# Nanobody variants against a RelE/ParE family toxin

This site on a type II toxin-antitoxin system RelE/ParE family toxin posed a mixed chemical problem: a strand offering backbone hydrogen bonds lay beside helices bearing both hydrophobic and charged side chains. All structures and binding outcomes here were computed, and none was tested experimentally.

Toxin sequence: MFNLELSPDAFKFLKKSTKEVVSRVMNKIDKLREEPFPSDVKRIVNRKEKIFRVRVGDYRIQYIVDQTKNTIIISQIAKRARAY

Starting nanobody: QLQLVESGGGLVQAGGSLRLSCTASGFLLSMGWFRQGPGKEREFVASINVLTGKTYYADSVKGRFTISRDNAKNTLYLQMNSLKSEDTAVYYCAASTSISRGGYLEESFVKYWGKGTRVTVSS

Here is the predicted structure of the unmutated complex.
Amino acid sequence: MFNLELSPDAFKFLKKSTKEVVSRVMNKIDKLREEPFPSDVKRIVNRKEKIFRVRVGDYRIQYIVDQTKNTIIISQIAKRARAY
Amino acid sequence: QLQLVESGGGLVQAGGSLRLSCTASGFLLSMGWFRQGPGKEREFVASINVLTGKTYYADSVKGRFTISRDNAKNTLYLQMNSLKSEDTAVYYCAASTSISRGGYLEESFVKYWGKGTRVTVSS
């Protein structure tokens, strides 16, 4: 199971969020700490760094896996615009 | 700069109660309390996950101490009931920007320490 860090932006997002959103997002994050590369993961292309993305409802979570420090670093959490 | 501001220490009779508080602003994921008794190594007392509210306690304080946090006031509390002479210590507020794999605030993960508040339990 991985240690967890959040960027300042990810932290601010969760602080502004409702309790329900925090619970759903943190549950997904805890699953990432057990398995950082779930079947629904996508790697963000066109980046020098390996940045991964998963979804939870209307939200997306971007993160980095630092295997040297056994740490998941949440770089961004954002709400998606509605799509067709 | 993150600053931890502690209060609430003092002298109390055995069996009594005391509440410690610690105010901290900033980006923190874990907060907790450690204590160091006379001639002893500093030890974990309790911690709380700032985002989820999950709590963790040392076995020696379970059922007697309650950790809580008021998110609106950025204030961490430790309610200490049924105090014993063994609880005499300097109590330190502690905070981290990360969550350990075990979930509780491990001392090696502490980034910010308060200066400590003395609790003395008299018989």

Residues were numbered sequentially along each chain, not by an antibody scheme. Initially, nanobody F27, L29 and L51 gathered around toxin F11, while nanobody I99 paired its backbone with that of toxin L4. Every change was made in the nanobody and judged against the best design so far.

## 1. G26S/L29G

The prediction for G26S/L29G was weaker binding. Nanobody L29 had rested against toxin E5, L6 and F11, whereas G26 only grazed F11. The variant could not be placed reliably. Loss of the leucine side chain was a plausible cause, although the changes were not separated.

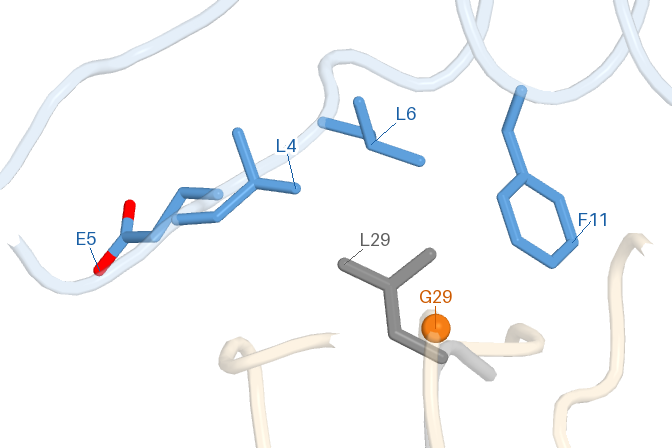
L29G near toxin L4, E5, L6 and F11, with the old side chain gray, the new one orange and toxin residues blue. Throughout, dashed lines are the polar contacts of just the one model drawn; the text goes by what most predictions agree on, which may be fewer bonds.

## 2. T52S/R101Y

With T52S/R101Y, the nanobody was predicted to grip the toxin less well. Its T52 had contacted toxin M26, and its R101 had met toxin M1 and made a backbone hydrogen bond with N3. No dependable complex emerged to show which change mattered.

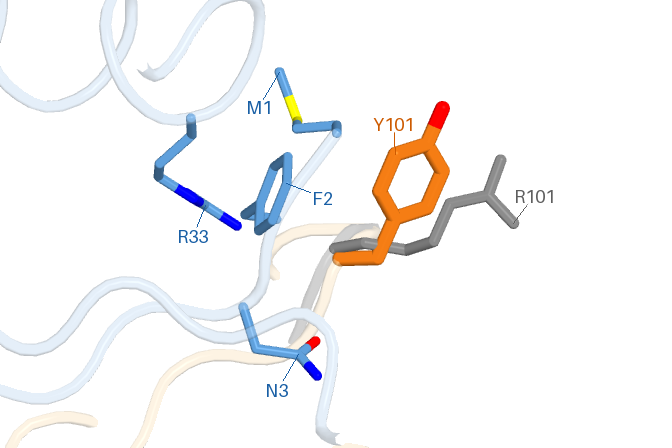
R101Y beside toxin M1, F2, N3 and R33.

## 3. L51Q

When L51Q was tried, modelled binding dropped. Nanobody L51 had nestled against the toxin's helical F11 and L14. Glutamine left the binding mode uncertain, probably because a polar amide suited this hydrophobic patch poorly.

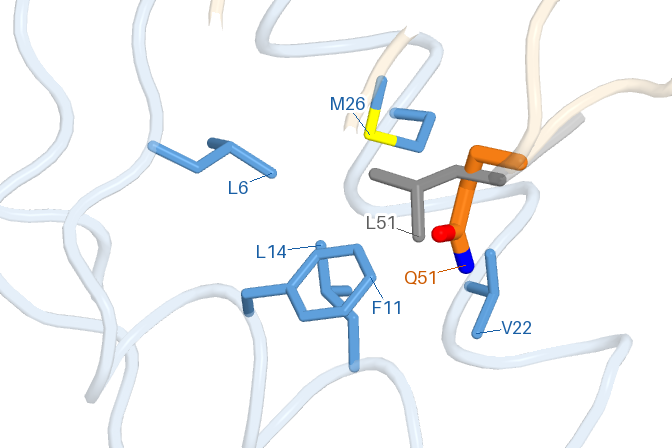
L51Q among toxin L6, F11, L14, V22 and M26.

## 4. L28G/T97W

L28G/T97W registered a rise in predicted affinity and was carried forward. Nanobody T97 had only skimmed toxin E5 and L6, but W97 lay against P8 and F11 and paired its backbone with L6. Nanobody V50 also replaced F27 against toxin F11, while position 28 stayed peripheral. Added strand pairing and ring burial suggested a role for tryptophan, though this design did not isolate it.

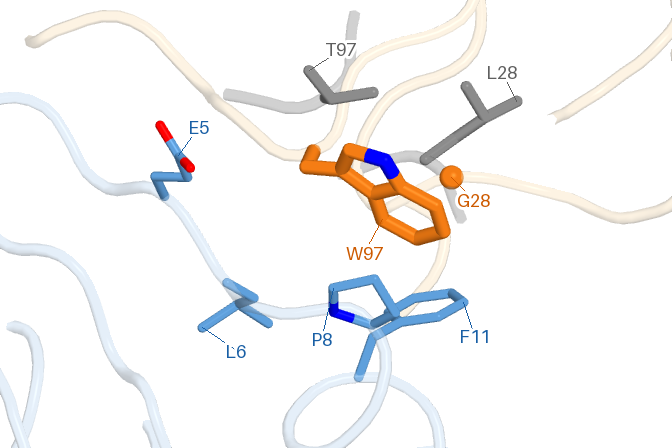
T97W and L28G with toxin E5, L6, P8 and F11.

## 5. W97V

The call for W97V was much weaker predicted binding. Nanobody W97 had linked toxin L6 in the strand with P8 and F11 in the helix, and valine gave no credible arrangement. It was probably too short to replace the broad indole ring, despite being hydrophobic.

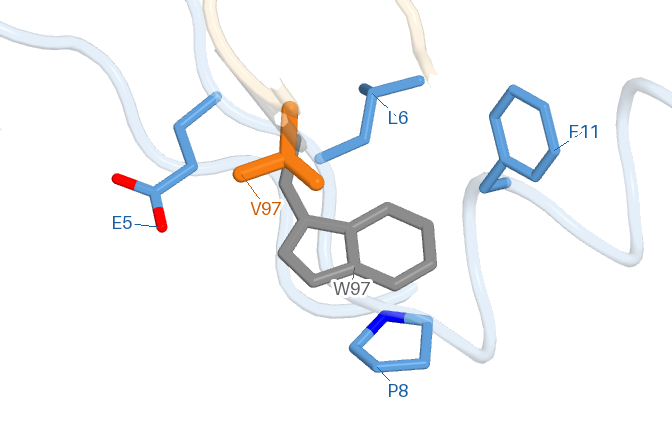
W97V near toxin E5, L6, P8 and F11.

## 6. L29M/S98Y

With L29M/S98Y, the expected grip was far poorer. Nanobody L29 had contacted toxin L6 and F11, and nanobody S98 had adjoined toxin E5. The new complex was unresolved, so neither methionine's flexibility nor tyrosine's bulk could be singled out.

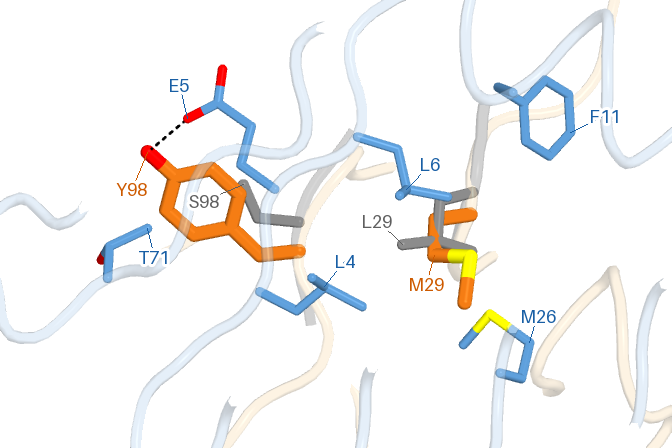
S98Y and L29M around toxin L4, E5, L6 and F11.

## 7. R101S

On trying R101S, modelled binding rose, and the change was kept. Like arginine, nanobody S101 contacted toxin M1 and made a backbone hydrogen bond with N3, but it added another with R33. A small, neutral residue may have approached that positively charged toxin residue more easily.

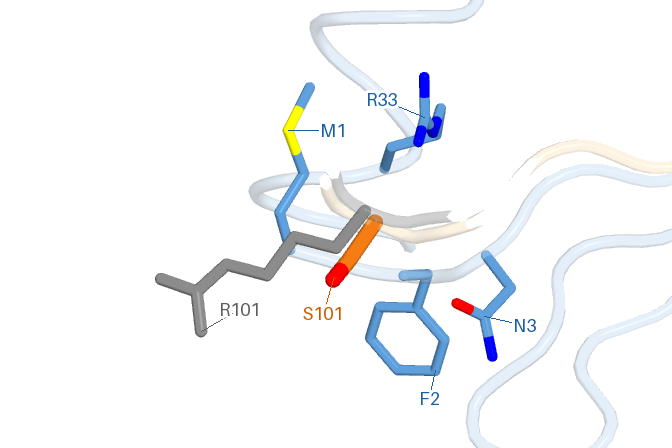
R101S alongside toxin M1, F2, N3 and R33.

## 8. L51V/I99Y

L51V/I99Y registered a steep fall in predicted affinity. Nanobody L51 had covered toxin F11, L14 and K15, while I99 held toxin L4 through both backbone and side chain. With the helix and strand contacts altered together, no reliable placement remained, and either change could have been responsible.

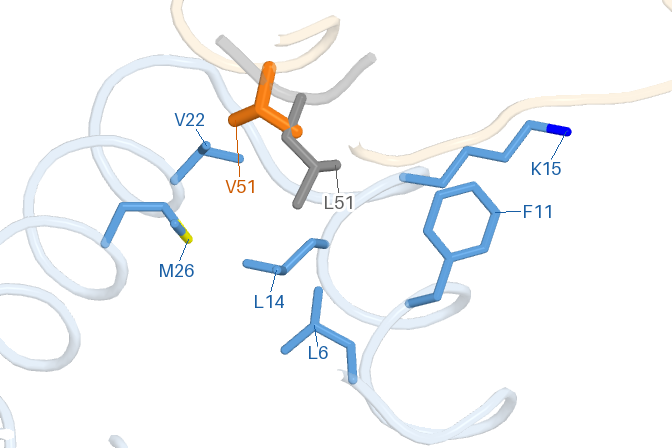
L51V facing toxin F11, L14, K15 and M26.

## 9. S101Y

The prediction for S101Y was far weaker binding. Nanobody S101 had contacted toxin M1 and formed backbone hydrogen bonds with N3 and R33, whereas tyrosine yielded no trustworthy complex. A rigid ring may have fitted poorly where serine, and less favorably the flexible arginine, had been accommodated.

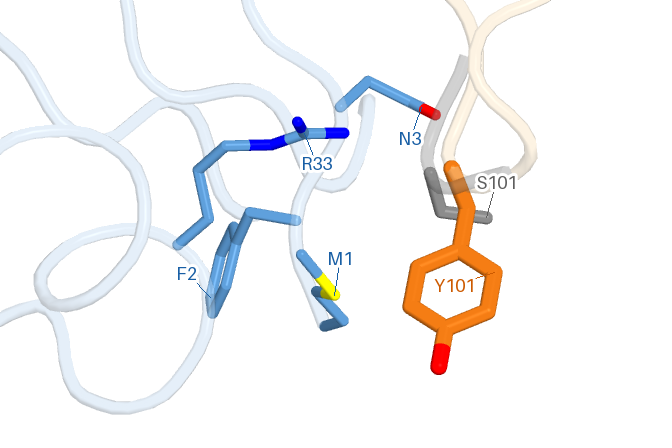
S101Y next to toxin M1, F2, N3 and R33.

## 10. G28L/L29A/N49I

With G28L/L29A/N49I, the nanobody was predicted to grip better, making this the best design so far. Its A29 retained toxin F11 but gave up L6, the restored L28 stayed marginal, and position 49 made no stable toxin contact before or after. Nanobody S101 also lost its bond to toxin R33. These contacts did not explain the gain.

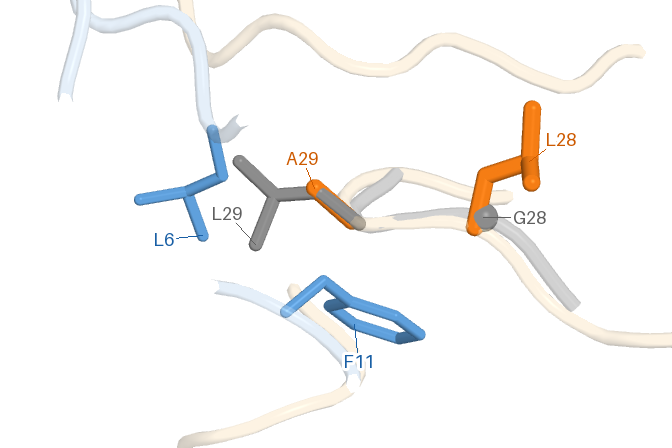
L29A and G28L beside toxin L6 and F11.

## 11. A29G

When A29G was tried, modelled binding dropped sharply. Nanobody A29 had leaned on toxin F11, and the glycine variant could not be positioned with confidence. Removing the methyl group may have both cost a hydrophobic contact and loosened the loop, consistent with design 1.

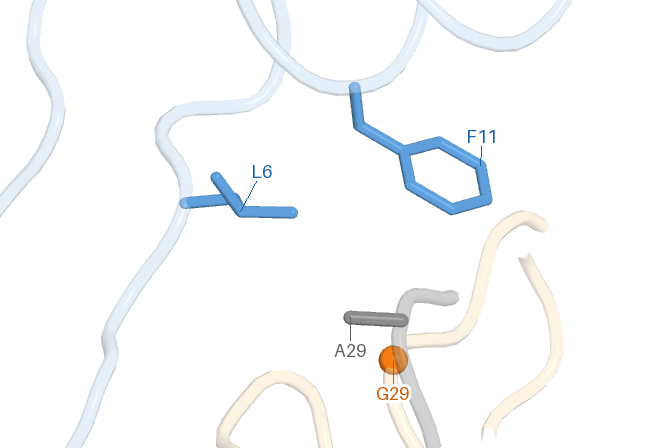
A29G near toxin L6 and F11.

## 12. S100T

S100T registered a fall in predicted affinity. Nanobody position 100 kept its backbone hydrogen bond with toxin R33, and nanobody I99 gained one with the same residue. The contacts therefore offered no explanation for the decline.

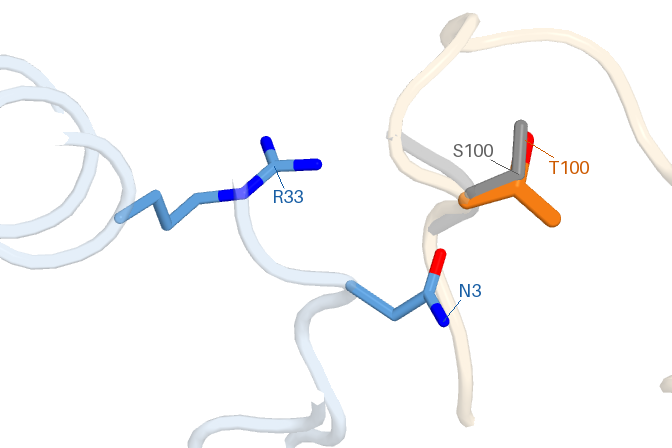
S100T with toxin N3 and R33.

## 13. W97R

The call for W97R was a large loss of predicted binding. Arginine only brushed toxin E5 and L6, forfeiting tryptophan's backbone pairing with L6 and its contacts with P8 and F11. Nanobody F27 now met toxin L6, S7 and P8, while A29 lost toxin F11. As with valine, the result suggested that this position favored a broad aromatic surface.

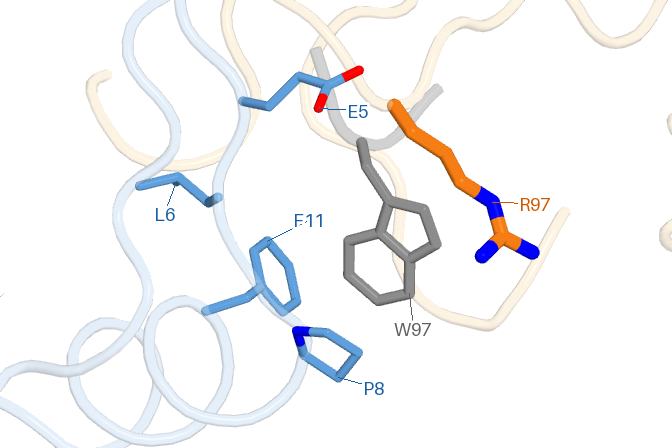
W97R beside toxin E5, L6, P8 and F11.

## 14. V50M/S98Q

With V50M/S98Q, the expected grip was much worse. Nanobody Q98 engaged toxin E5 more closely than serine had, but nanobody positions 50 and 29 both lost toxin F11. Contact with a polar strand residue apparently could not offset uncovering that ring, although neither change was tested alone.

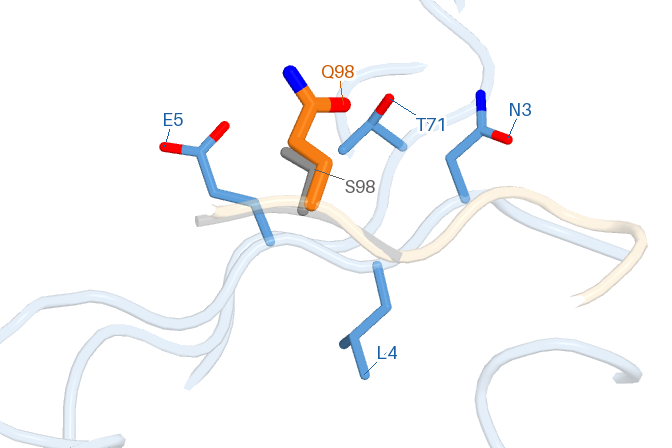
S98Q near toxin N3, L4, E5 and T71.

## 15. L28P/S101R/F109R

On trying L28P/S101R/F109R, modelled binding fell steeply. Nanobody S101 and F109 had both engaged toxin N3, with L28 at the fringe of toxin F11. No convincing complex remained. Proline could have constrained its loop, or the arginines could have added unfavorable charge near toxin R33.

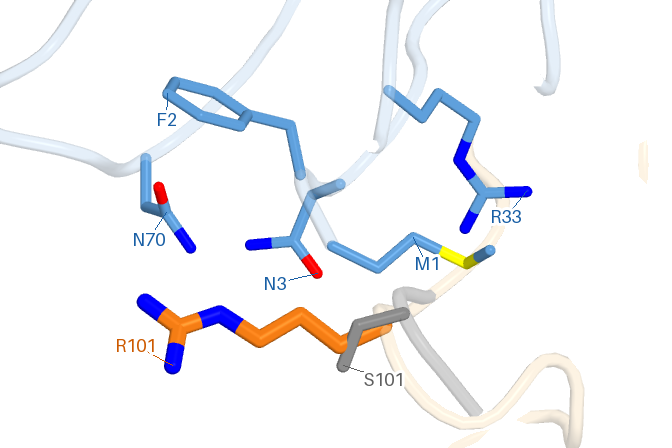
S101R among toxin M1, F2, N3, R33 and N70.

## 16. L28I

L28I registered a large drop in predicted affinity. Both isomers only grazed toxin F11, yet nanobody A29 and W97 lost that ring, and W97 lost its pairing with toxin L6. New contacts from nanobody F27 to toxin F11 and nanobody T52 to toxin M26 did not compensate. Branching nearer the backbone may have reshaped the loop.

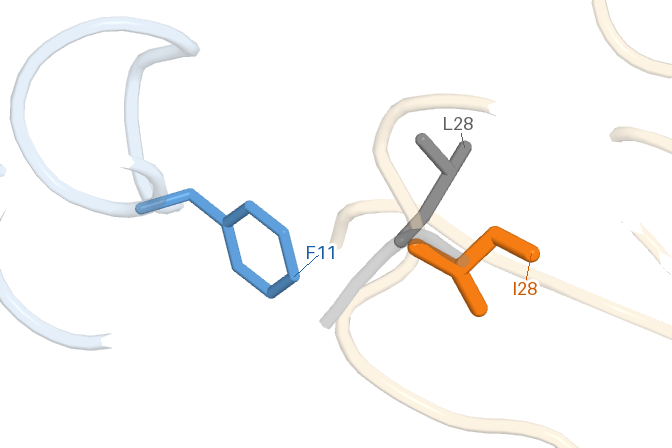
L28I beside toxin F11.

## 17. V50F/I99Y

The prediction for V50F/I99Y was much weaker binding. Nanobody F50 kept toxin F11 and added K15, while Y99 preserved both the backbone pairing and the side-chain contact with toxin L4. Crowding by the larger rings was possible, but the contacts did not account for the loss.

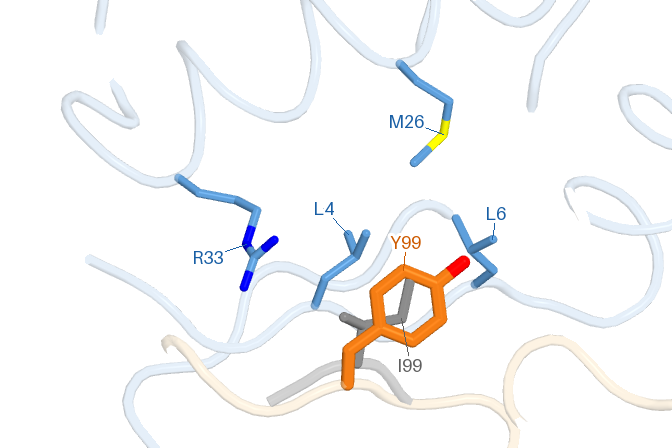
I99Y with toxin L4, L6, M26 and R33.

## 18. F27I/I99L

With F27I/I99L, the nanobody was predicted to grip far less well. Its F27 had been marginal at toxin F11, whereas I99 had paired with and rested on toxin L4. The variant's placement was uncertain. Both changes preserved hydrophobicity, suggesting that shape mattered at one or both positions.

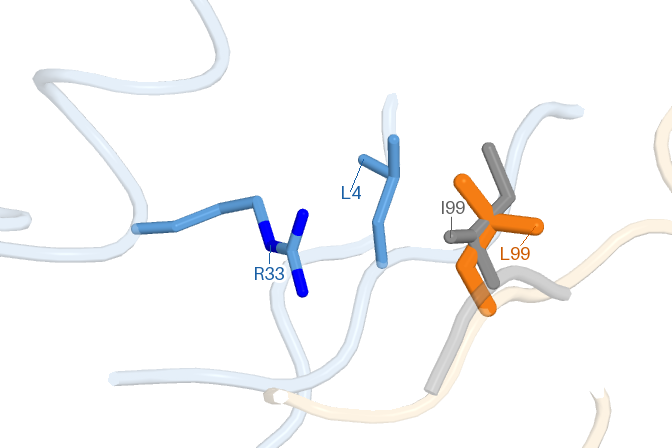
I99L near toxin L4 and R33.

## 19. A29V/S101L/F109Q

When A29V/S101L/F109Q was tried, modelled binding dropped greatly. Nanobody V29 reached toxin L6 as well as F11, and L101 met toxin M1 while keeping the bond with N3. However, nanobody Q109 largely withdrew from toxin N3, and S100 lost its bond with toxin R33. These losses may have outweighed the gains, with no single change identifiable as the cause.

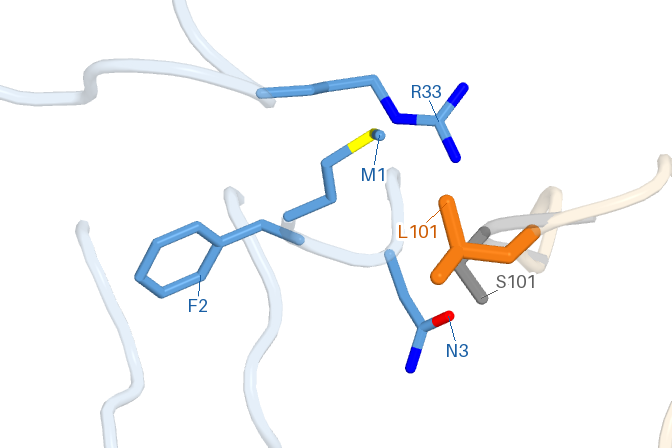
S101L beside toxin M1, F2, N3 and R33.

## The final design and the toxin's preferences

Design 10 was the best overall, differing from the start by L29A/N49I/T97W/R101S. Its predicted binding was far better than the start's, although the interface was modelled with only moderate confidence.

Final nanobody: QLQLVESGGGLVQAGGSLRLSCTASGFLASMGWFRQGPGKEREFVASIIVLTGKTYYADSVKGRFTISRDNAKNTLYLQMNSLKSEDTAVYYCAASWSISSGGYLEESFVKYWGKGTRVTVSS

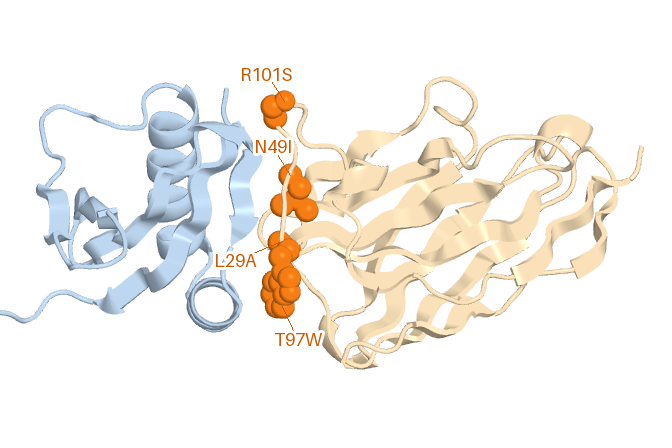
The whole final complex, with the toxin pale blue, the nanobody pale orange and side chains differing from the start shown as orange spheres.

The predictions favored a binder that enclosed toxin F11 in hydrophobic side chains while pairing with the adjacent strand. Nanobody W97 did both, supported at F11 by a small A29, a compact V50 and a nonpolar L51. Along the strand, nanobody I99 paired with toxin L4 and the aromatic F109 rested on toxin N3, while small serines at 100 and 101 made backbone hydrogen bonds with toxin R33 and N3, respectively. The preferences at 50, 99 and 109 rested only on combined changes.

In the nanobody, the predictions disfavored glycine at 29, glutamine at 51, valine or arginine at 97, and tyrosine or arginine at 101. Even the conservative L28I and S100T lowered predicted binding, so neither chemical similarity nor an extra contact was a safe guide.